# Exploring a minibinder's interface with a PTS EIIA protein

The target is the PTS EIIA type-2 domain-containing protein from *Sneathia*.

Target sequence: MDKLSSYLSLDLIKLHLNANTKEEMLKEMALLVKDKVTNFDKFYEALLDRESAGSTAMENGLCIPHTRNSYVKEFCIAVGTKEEGIDCSSIDGKKSTVFFLIISNDKTKLEHLDALVKISRVVNDEIATMVLSSTKSKEGFIELIKKLELR

Starting binder sequence: MTDRELVQQFHRGIVRLAARPEEFSPAYRVLIRRLELVAKDWLFDGGDIDALIRALAELIDASPDVPPEVAQLHRDLKEAAAQ

Folding the sequences together gives this model.
Amino acid sequence: MDKLSSYLSLDLIKLHLNANTKEEMLKEMALLVKDKVTNFDKFYEALLDRESAGSTAMENGLCIPHTRNSYVKEFCIAVGTKEEGIDCSSIDGKKSTVFFLIISNDKTKLEHLDALVKISRVVNDEIATMVLSSTKSKEGFIELIKKLELR
Amino acid sequence: MTDRELVQQFHRGIVRLAARPEEFSPAYRVLIRRLELVAKDWLFDGGDIDALIRALAELIDASPDVPPEVAQLHRDLKEAAAQ
Repeated sequence: MDKLSSYLSLDLIKLHLNANTKEEMLKEMALLVKDKVTNFDKFYEALLDRESAGSTAMENGLCIPHTRNSYVKEFCIAVGTKEEGIDCSSIDGKKSTVFFLIISNDKTKLEHLDALVKISRVVNDEIATMVLSSTKSKEGFIELIKKLELR
Repeated sequence: MTDRELVQQFHRGIVRLAARPEEFSPAYRVLIRRLELVAKDWLFDGGDIDALIRALAELIDASPDVPPEVAQLHRDLKEAAAQ
């Protein structure tokens, strides 16, 4: 059984994002994974194209930017938090505070789909995003994810 | 129908439910939105429809009391894909 926590790496978690806008957030998150891609500019363009086709800002402060394209060398998930929130134009009018970037290629379609499902299931209410966004350490973030997985 | 047309039909059904938020609790509105996200992702990138049906089931099964309309849309998709 794959768990969300098994997809996370400490080096791909950035607490307290600097971004103040959705565009800045997408760029800051993309930069976290720059070593996992072959052509950053084309990768980033593909990420923007996916987001423009349908916003990934969810209810309760969750945002799940994602892209599958040939510029991605390996599947991974990057995480960002911003306790103050970023206006990502979520349908519930709330600012986004927890960000999961999923990147993948044609060889990792199943991991991509599984990641979307696991994030969606584990981070499914305002309590989850509140505790995750207020996390003080990357290790603490992963421990909270493990606790949320048990619910 | 093609796999894409079946998933489009499911997605349209979910979107129609999402347009009536007063009919559902906040928890069910979140479920509906997450099902919409997963289906939209599949429509954007394509893939294995059986993997999608299982992914949707995982989200539905994690919820304690699923609205009958949601369960019916998933059953319809599953049955149509099996033909």

All structures and binding changes described here are computed by a model, not measured.

## Candidate 1: R33V+V38W

In the starting binder, our first reference, helix 2 places Arg33 against target Glu59, while Val38 grazes target Leu113 and Val117. The candidate is far inferior by the score. The model cannot place it reliably. Losing arginine's reach or crowding the interface with tryptophan could each be responsible.

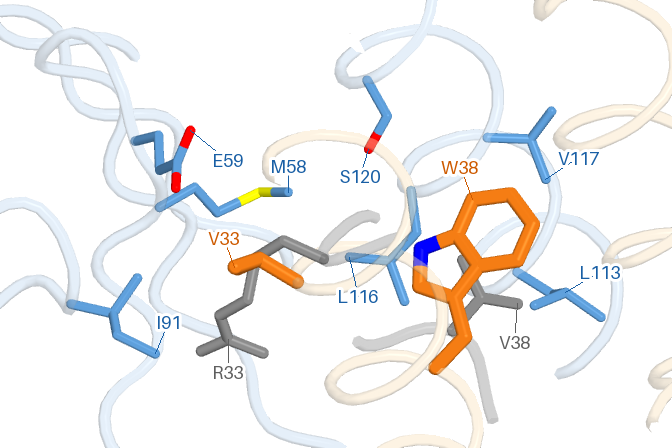
R33V+V38W near target Glu59, Leu113 and Val117, with old side chains gray, new ones orange and target residues blue. Throughout, dashed lines are the polar contacts of just the one model drawn; a bond that most other predictions lack is treated as absent in the text.

## Candidate 2: F44Y+L59S

Binder Phe44, in helix 2, rests against target Arg50 and Ala53, and Leu59, in helix 3, against target Val117 and Ser120. The pair is predicted to diminish binding. Tyr44 keeps the ring's contacts, but Ser59 only brushes target Val117. The likelier cause is that small, polar serine leaves a nonpolar surface poorly covered.

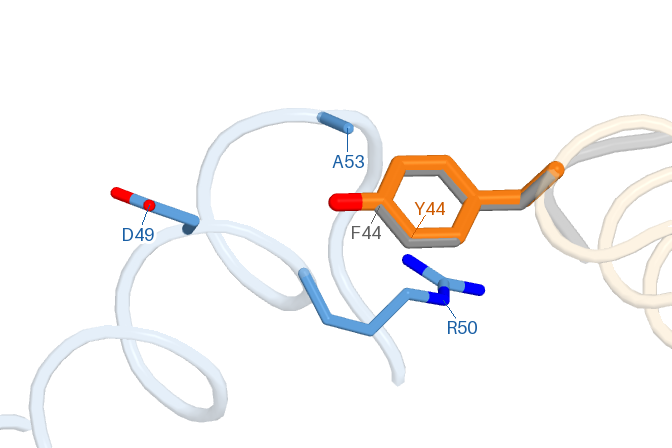
F44Y beside target Asp49, Arg50 and Ala53.

## Candidate 3: Y28A+L59I

Binder Tyr28, in helix 2, has no steady target contact, while Leu59 meets target Val117 and Ser120. This candidate is superior by the score and becomes the reference, carrying both edits forward.

Ile59 keeps the same partners. Elsewhere, binder Leu37 reaches target His66, Asp41 forms a salt bridge with target Arg68, and Glu58 gains a backbone hydrogen bond with target Arg121, though Asp45 loses one with target Arg68. Isoleucine's branching may seat the helices differently, but Y28A could also contribute.

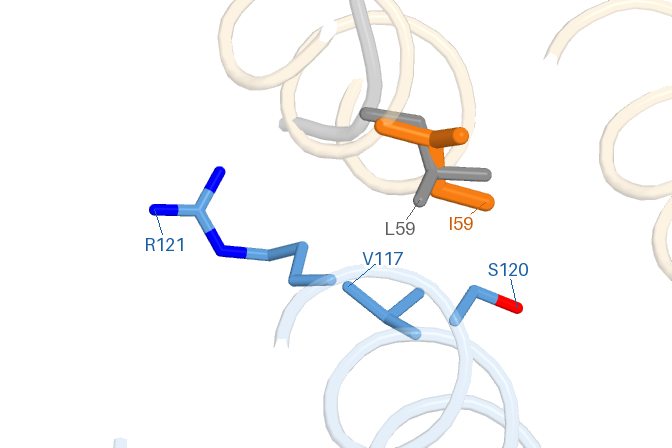
L59I beside target Val117, Ser120 and Arg121.

## Candidate 4: I59M+A62V

Along binder helix 3, Ile59 touches target Val117 and Ser120, and Ala62 touches target Arg121. The predicted effect is strongly negative. Met59 retains only target Val117, Val62 stays against target Arg121, and binder Asp41 and Asp45 lose their salt bridges to target Arg68. A longer or bulkier side chain here may shift the whole binder.

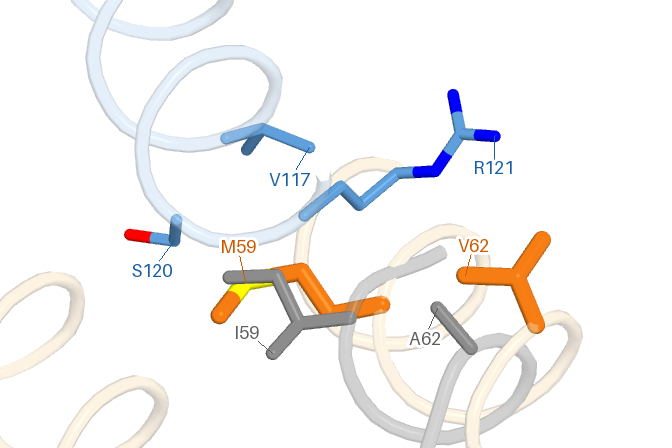
I59M+A62V with target Val117, Ser120 and Arg121.

## Candidate 5: D45N+E58W

Binder Asp45, at the end of helix 2, pairs with target Arg68. Glu58, in helix 3, pairs with target Lys118 and contacts target Val117 and Arg121. The edits are predicted to be very damaging.

Asn45 still touches target Arg68, and Trp58 keeps target Val117 and Arg121, but both salt bridges vanish, as does that of binder Asp41. Lost charge pairing and tryptophan's bulk are both plausible causes.

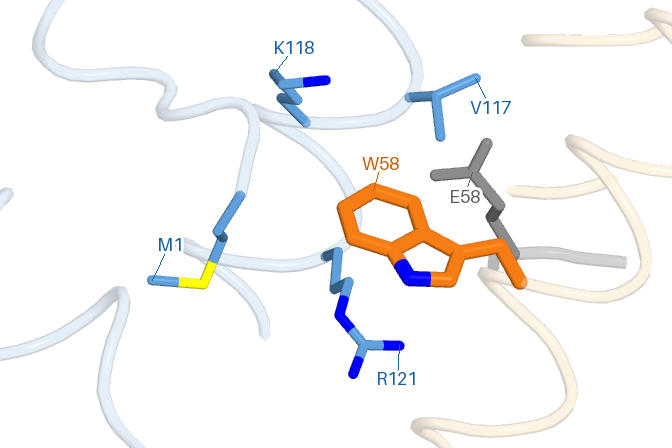
E58W near target Val117, Lys118 and Arg121.

## Candidate 6: D41E+I59T

Binder Asp41, in helix 2, sits among target His66, Arg68, His112 and Leu116, while Ile59 covers target Val117 and Ser120. The combination is predicted to diminish binding sharply, and no dependable bound arrangement emerges. Glutamate keeps the charge but may be too long for this polar cluster, while threonine offers less nonpolar surface than isoleucine.

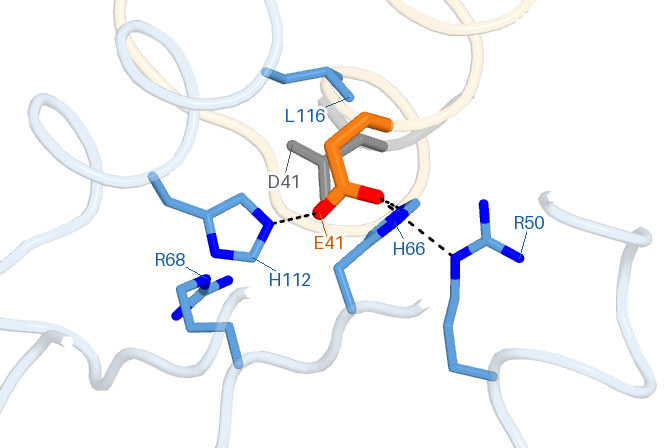
D41E among target His66, Arg68, His112 and Leu116.

## Candidate 7: D45S+I59L

Binder Asp45 forms a salt bridge with target Arg68, and Ile59 lies against target Val117 and Ser120. The candidate is inferior by the score.

Ser45 makes backbone hydrogen bonds with target Arg68 and Lys109, and Leu59 keeps isoleucine's partners. Both salt bridges to target Arg68 disappear, although binder Glu58 gains one with target Arg121. The result fits the preference for isoleucine suggested by candidate 3, but serine may share the blame.

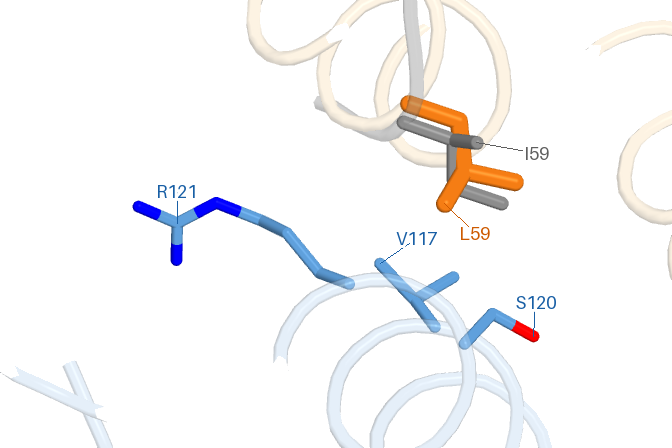
I59L beside target Val117, Ser120 and Arg121.

## Candidate 8: R33V+L37W

Binder Arg33 hydrogen-bonds to the backbone of target Ser55 and lies along target Met58 and Glu59. One turn away, Leu37 touches target Thr56, Met58 and His66. The predicted effect is severely negative, and the binder's placement becomes uncertain. Valine cannot supply arginine's side-chain hydrogen bonds, and tryptophan may be too large to fit against this target loop.

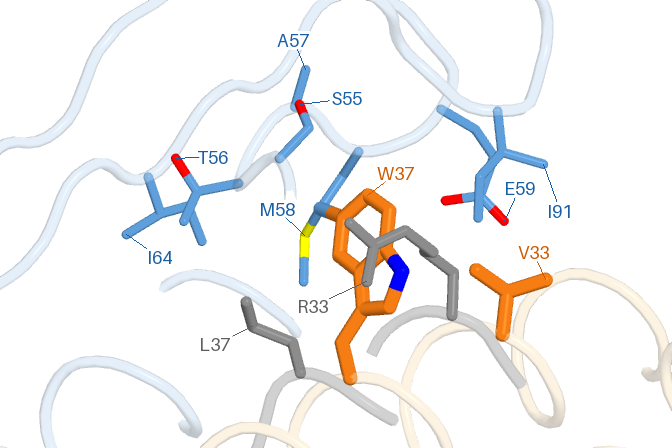
R33V+L37W along the target loop from Ser55 to Glu59.

## Candidate 9: R33K+D45S

Binder Arg33 contacts target Ser55, Met58 and Glu59, and Asp45 pairs with target Arg68. By the score, this candidate is far inferior.

Lys33 stays against target Met58 and Glu59 but lacks the hydrogen bond to target Ser55. Ser45 makes a backbone hydrogen bond with target Arg68, which loses both salt bridges. Candidate 7 also carries D45S and suffers less, suggesting that position 33 needs arginine's branched hydrogen-bonding group more than positive charge alone.

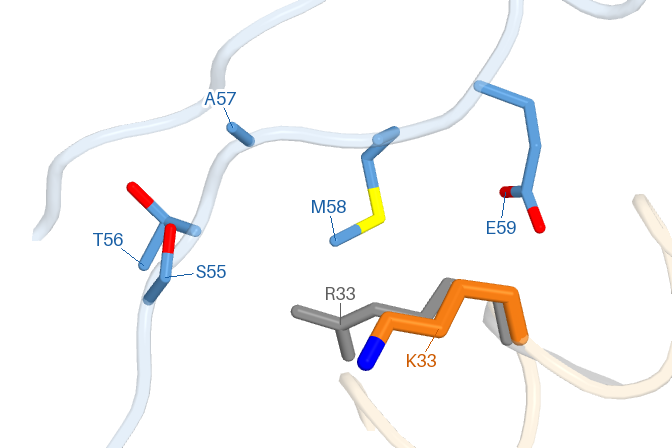
R33K beside target Ser55, Met58 and Glu59.

## Candidate 10: A55V+A62G

In binder helix 3, Ala55 touches target Leu113 and Ala62 touches target Arg121. The pair is predicted to be highly damaging.

Val55 adds contact with target Val117, but Gly62 hardly reaches target Arg121. Binder Ile59 loses target Ser120, and binder Asp41 and Glu58 lose their salt bridges. Valine may wedge the helix away, while flexible glycine may destabilize it.

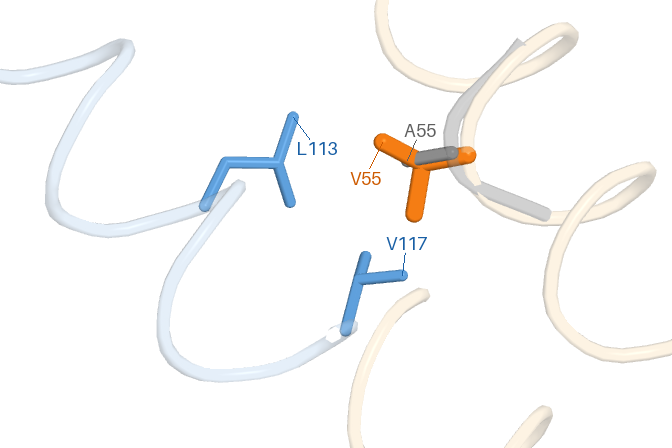
A55V next to target Leu113 and Val117.

## Candidate 11: D45Y+E58Q

Binder Asp45 and Glu58 form salt bridges with target Arg68 and Lys118, respectively. Replacing them is predicted to boost binding, and both edits join Y28A+L59I in the new reference.

Tyr45 spreads across target Arg50, Thr67 and Arg68 and hydrogen-bonds to the last one's backbone. Gln58 keeps target Val117 and Arg121. Binder Val30 now reaches target Asn124, and Gly46 gains a backbone hydrogen bond with target Arg68.

These additions may outweigh the lost salt bridges, including that of binder Asp41, and reduced packing against target His66. Neither edit can claim sole credit, but together they caution against blaming earlier losses on salt bridges alone.

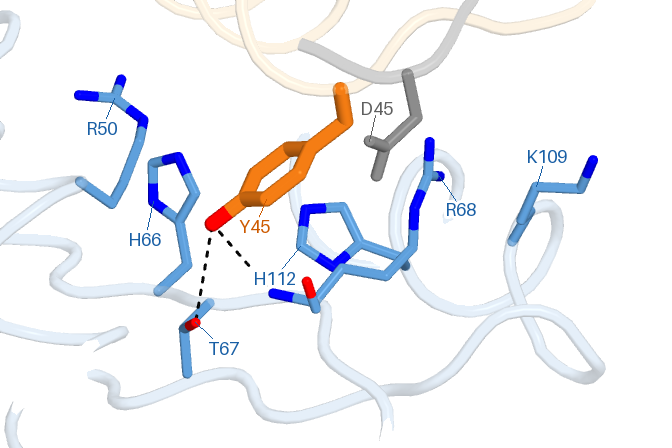
D45Y with target Arg50, Thr67 and Arg68.

## Candidate 12: R33W+G46Y

Binder Arg33 now hydrogen-bonds to the backbones of target Ser55 and Ala57. Gly46, in the loop after helix 2, has a backbone hydrogen bond with target Arg68. The predicted effect is negative.

Trp33 touches target Ile91 instead, and Tyr46 only skims target Arg68. Binder Val30, Arg34 and Leu37 also lose contacts. The added rings apparently fail to compensate for the missing hydrogen bonds.

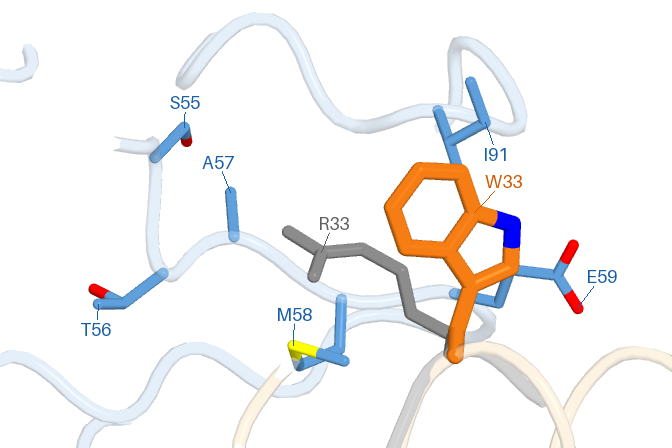
R33W with target Ser55, Ala57 and Ile91.

## Candidate 13: L37R+D41P

Binder Leu37 lies against target Thr56 and Met58, while Asp41 hydrogen-bonds to target His66 and His112. The edits are predicted to diminish binding greatly, and the model finds no trustworthy complex. Proline removes the hydrogen-bonding side chain and probably distorts helix 2, while arginine brings charge into a spot that leucine fills with hydrocarbon.

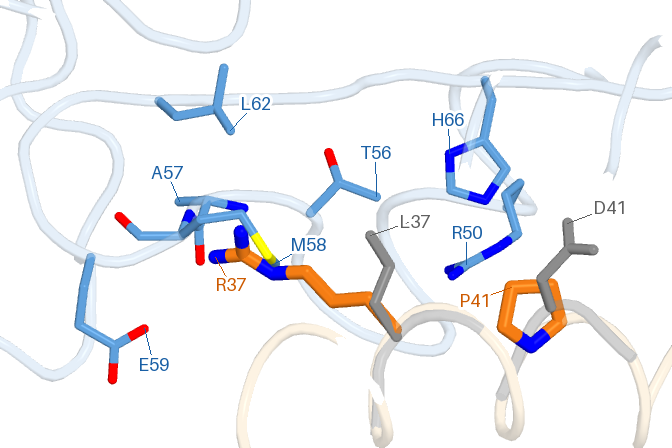
L37R+D41P laid onto the reference's pose, near target Thr56, Met58 and His66.

## Candidate 14: R34Y+Y45N

Binder Arg34, in helix 2, touches target Met58 and hydrogen-bonds to the backbones of target Ser120 and Val123. Tyr45 covers target Arg50, Thr67 and Arg68. The pair is predicted to be tolerated, with about the same standing, so the reference stays.

Tyr34 keeps the bond to target Val123 and adds target Ile119, while Asn45 retains only target Arg68. Binder Leu37 and Val38 also gain packing. Gains around position 34 may offset losses at 45, or both edits may be nearly neutral.

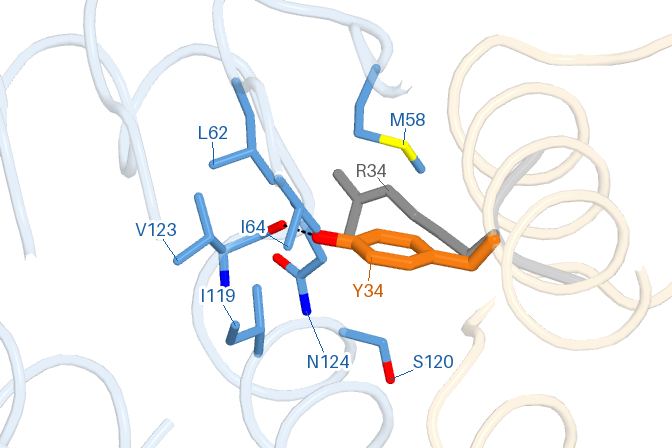
R34Y among target Met58, Ile119, Ser120 and Val123.

## Candidate 15: A19E+F44Y

Binder Ala19, in helix 1, has no consistent target contact, and Phe44 meets target Arg50 and Ala53. The candidate is about level by the score, and neither edit is kept. Glu19 gains no steady partner, and Tyr44 preserves the ring's contacts. Either ring seems to serve, which further implicates L59S in candidate 2.

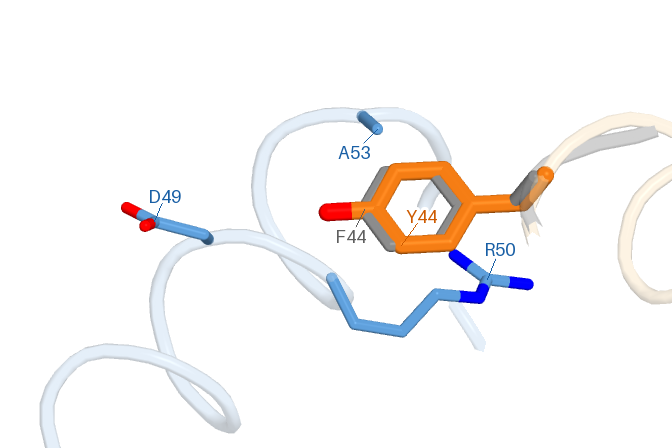
F44Y near target Asp49, Arg50 and Ala53.

## Candidate 16: K40V+Y45D

Binder Lys40, in helix 2, touches target Ala53 and hydrogen-bonds to its backbone, while Tyr45 spans target Arg50, Thr67 and Arg68. The predicted effect is strongly negative.

Val40 makes only glancing contacts, and Asp45 keeps just target Arg68, without regaining a salt bridge. Binder Val30 and Gly46 lose their contacts. Since candidate 14 tolerates losing Tyr45, lysine's reach may matter, although aspartate and asparagine need not behave alike.

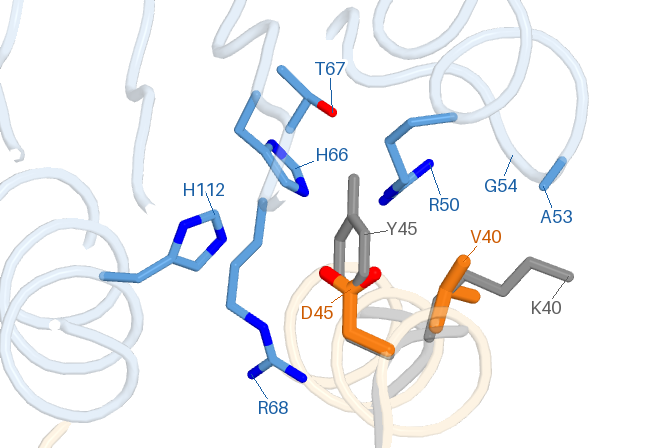
K40V+Y45D near target Arg50, Ala53, Thr67 and Arg68.

## The best design and what the predictions favor

Candidate 11 is the best overall. It carries Y28A+D45Y+E58Q+L59I and is far superior to the start by the score, with a confidently predicted interface.

Final binder sequence: MTDRELVQQFHRGIVRLAARPEEFSPAARVLIRRLELVAKDWLFYGGDIDALIRALAQIIDASPDVPPEVAQLHRDLKEAAAQ

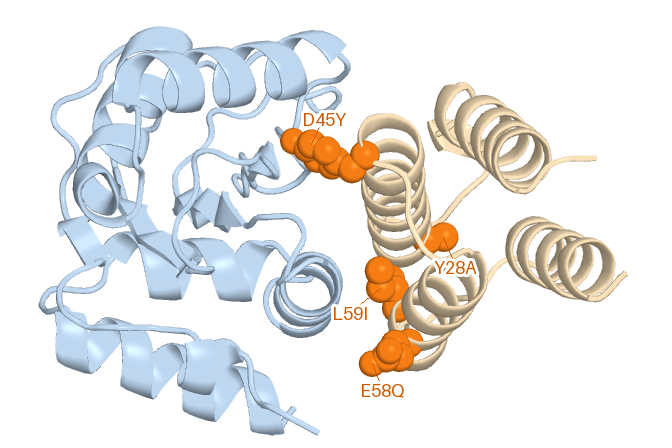
The final complex, with the target pale blue, the binder pale orange and side chains that differ from the start as orange spheres.

Because the edits come in pairs, preferences at single positions remain inferences. On binder helix 2, the predictions favor arginine at 33 to hydrogen-bond with the backbone of target Ser55 and Ala57, leucine at 37 against target Met58, lysine at 40 reaching target Ala53, and a short aspartate at 41 for target His66 and His112. Phenylalanine or tyrosine suits 44. Tyrosine at 45 gives broad contact around target Arg68, and arginine at 34 reaches the backbone of target Val123, although R34Y+Y45N is tolerated.

On binder helix 3, they favor isoleucine at 59 against target Val117 and Ser120, flanked by small alanines at 55 and 62, with neutral glutamine acceptable at 58. They argue against replacing binder Arg33, placing bulk or charge at 37, putting a longer side chain or proline at 41, and making 59 small and polar. Overall, the predictions favor close fit and hydrogen bonds to the target's backbone over preserving every salt bridge.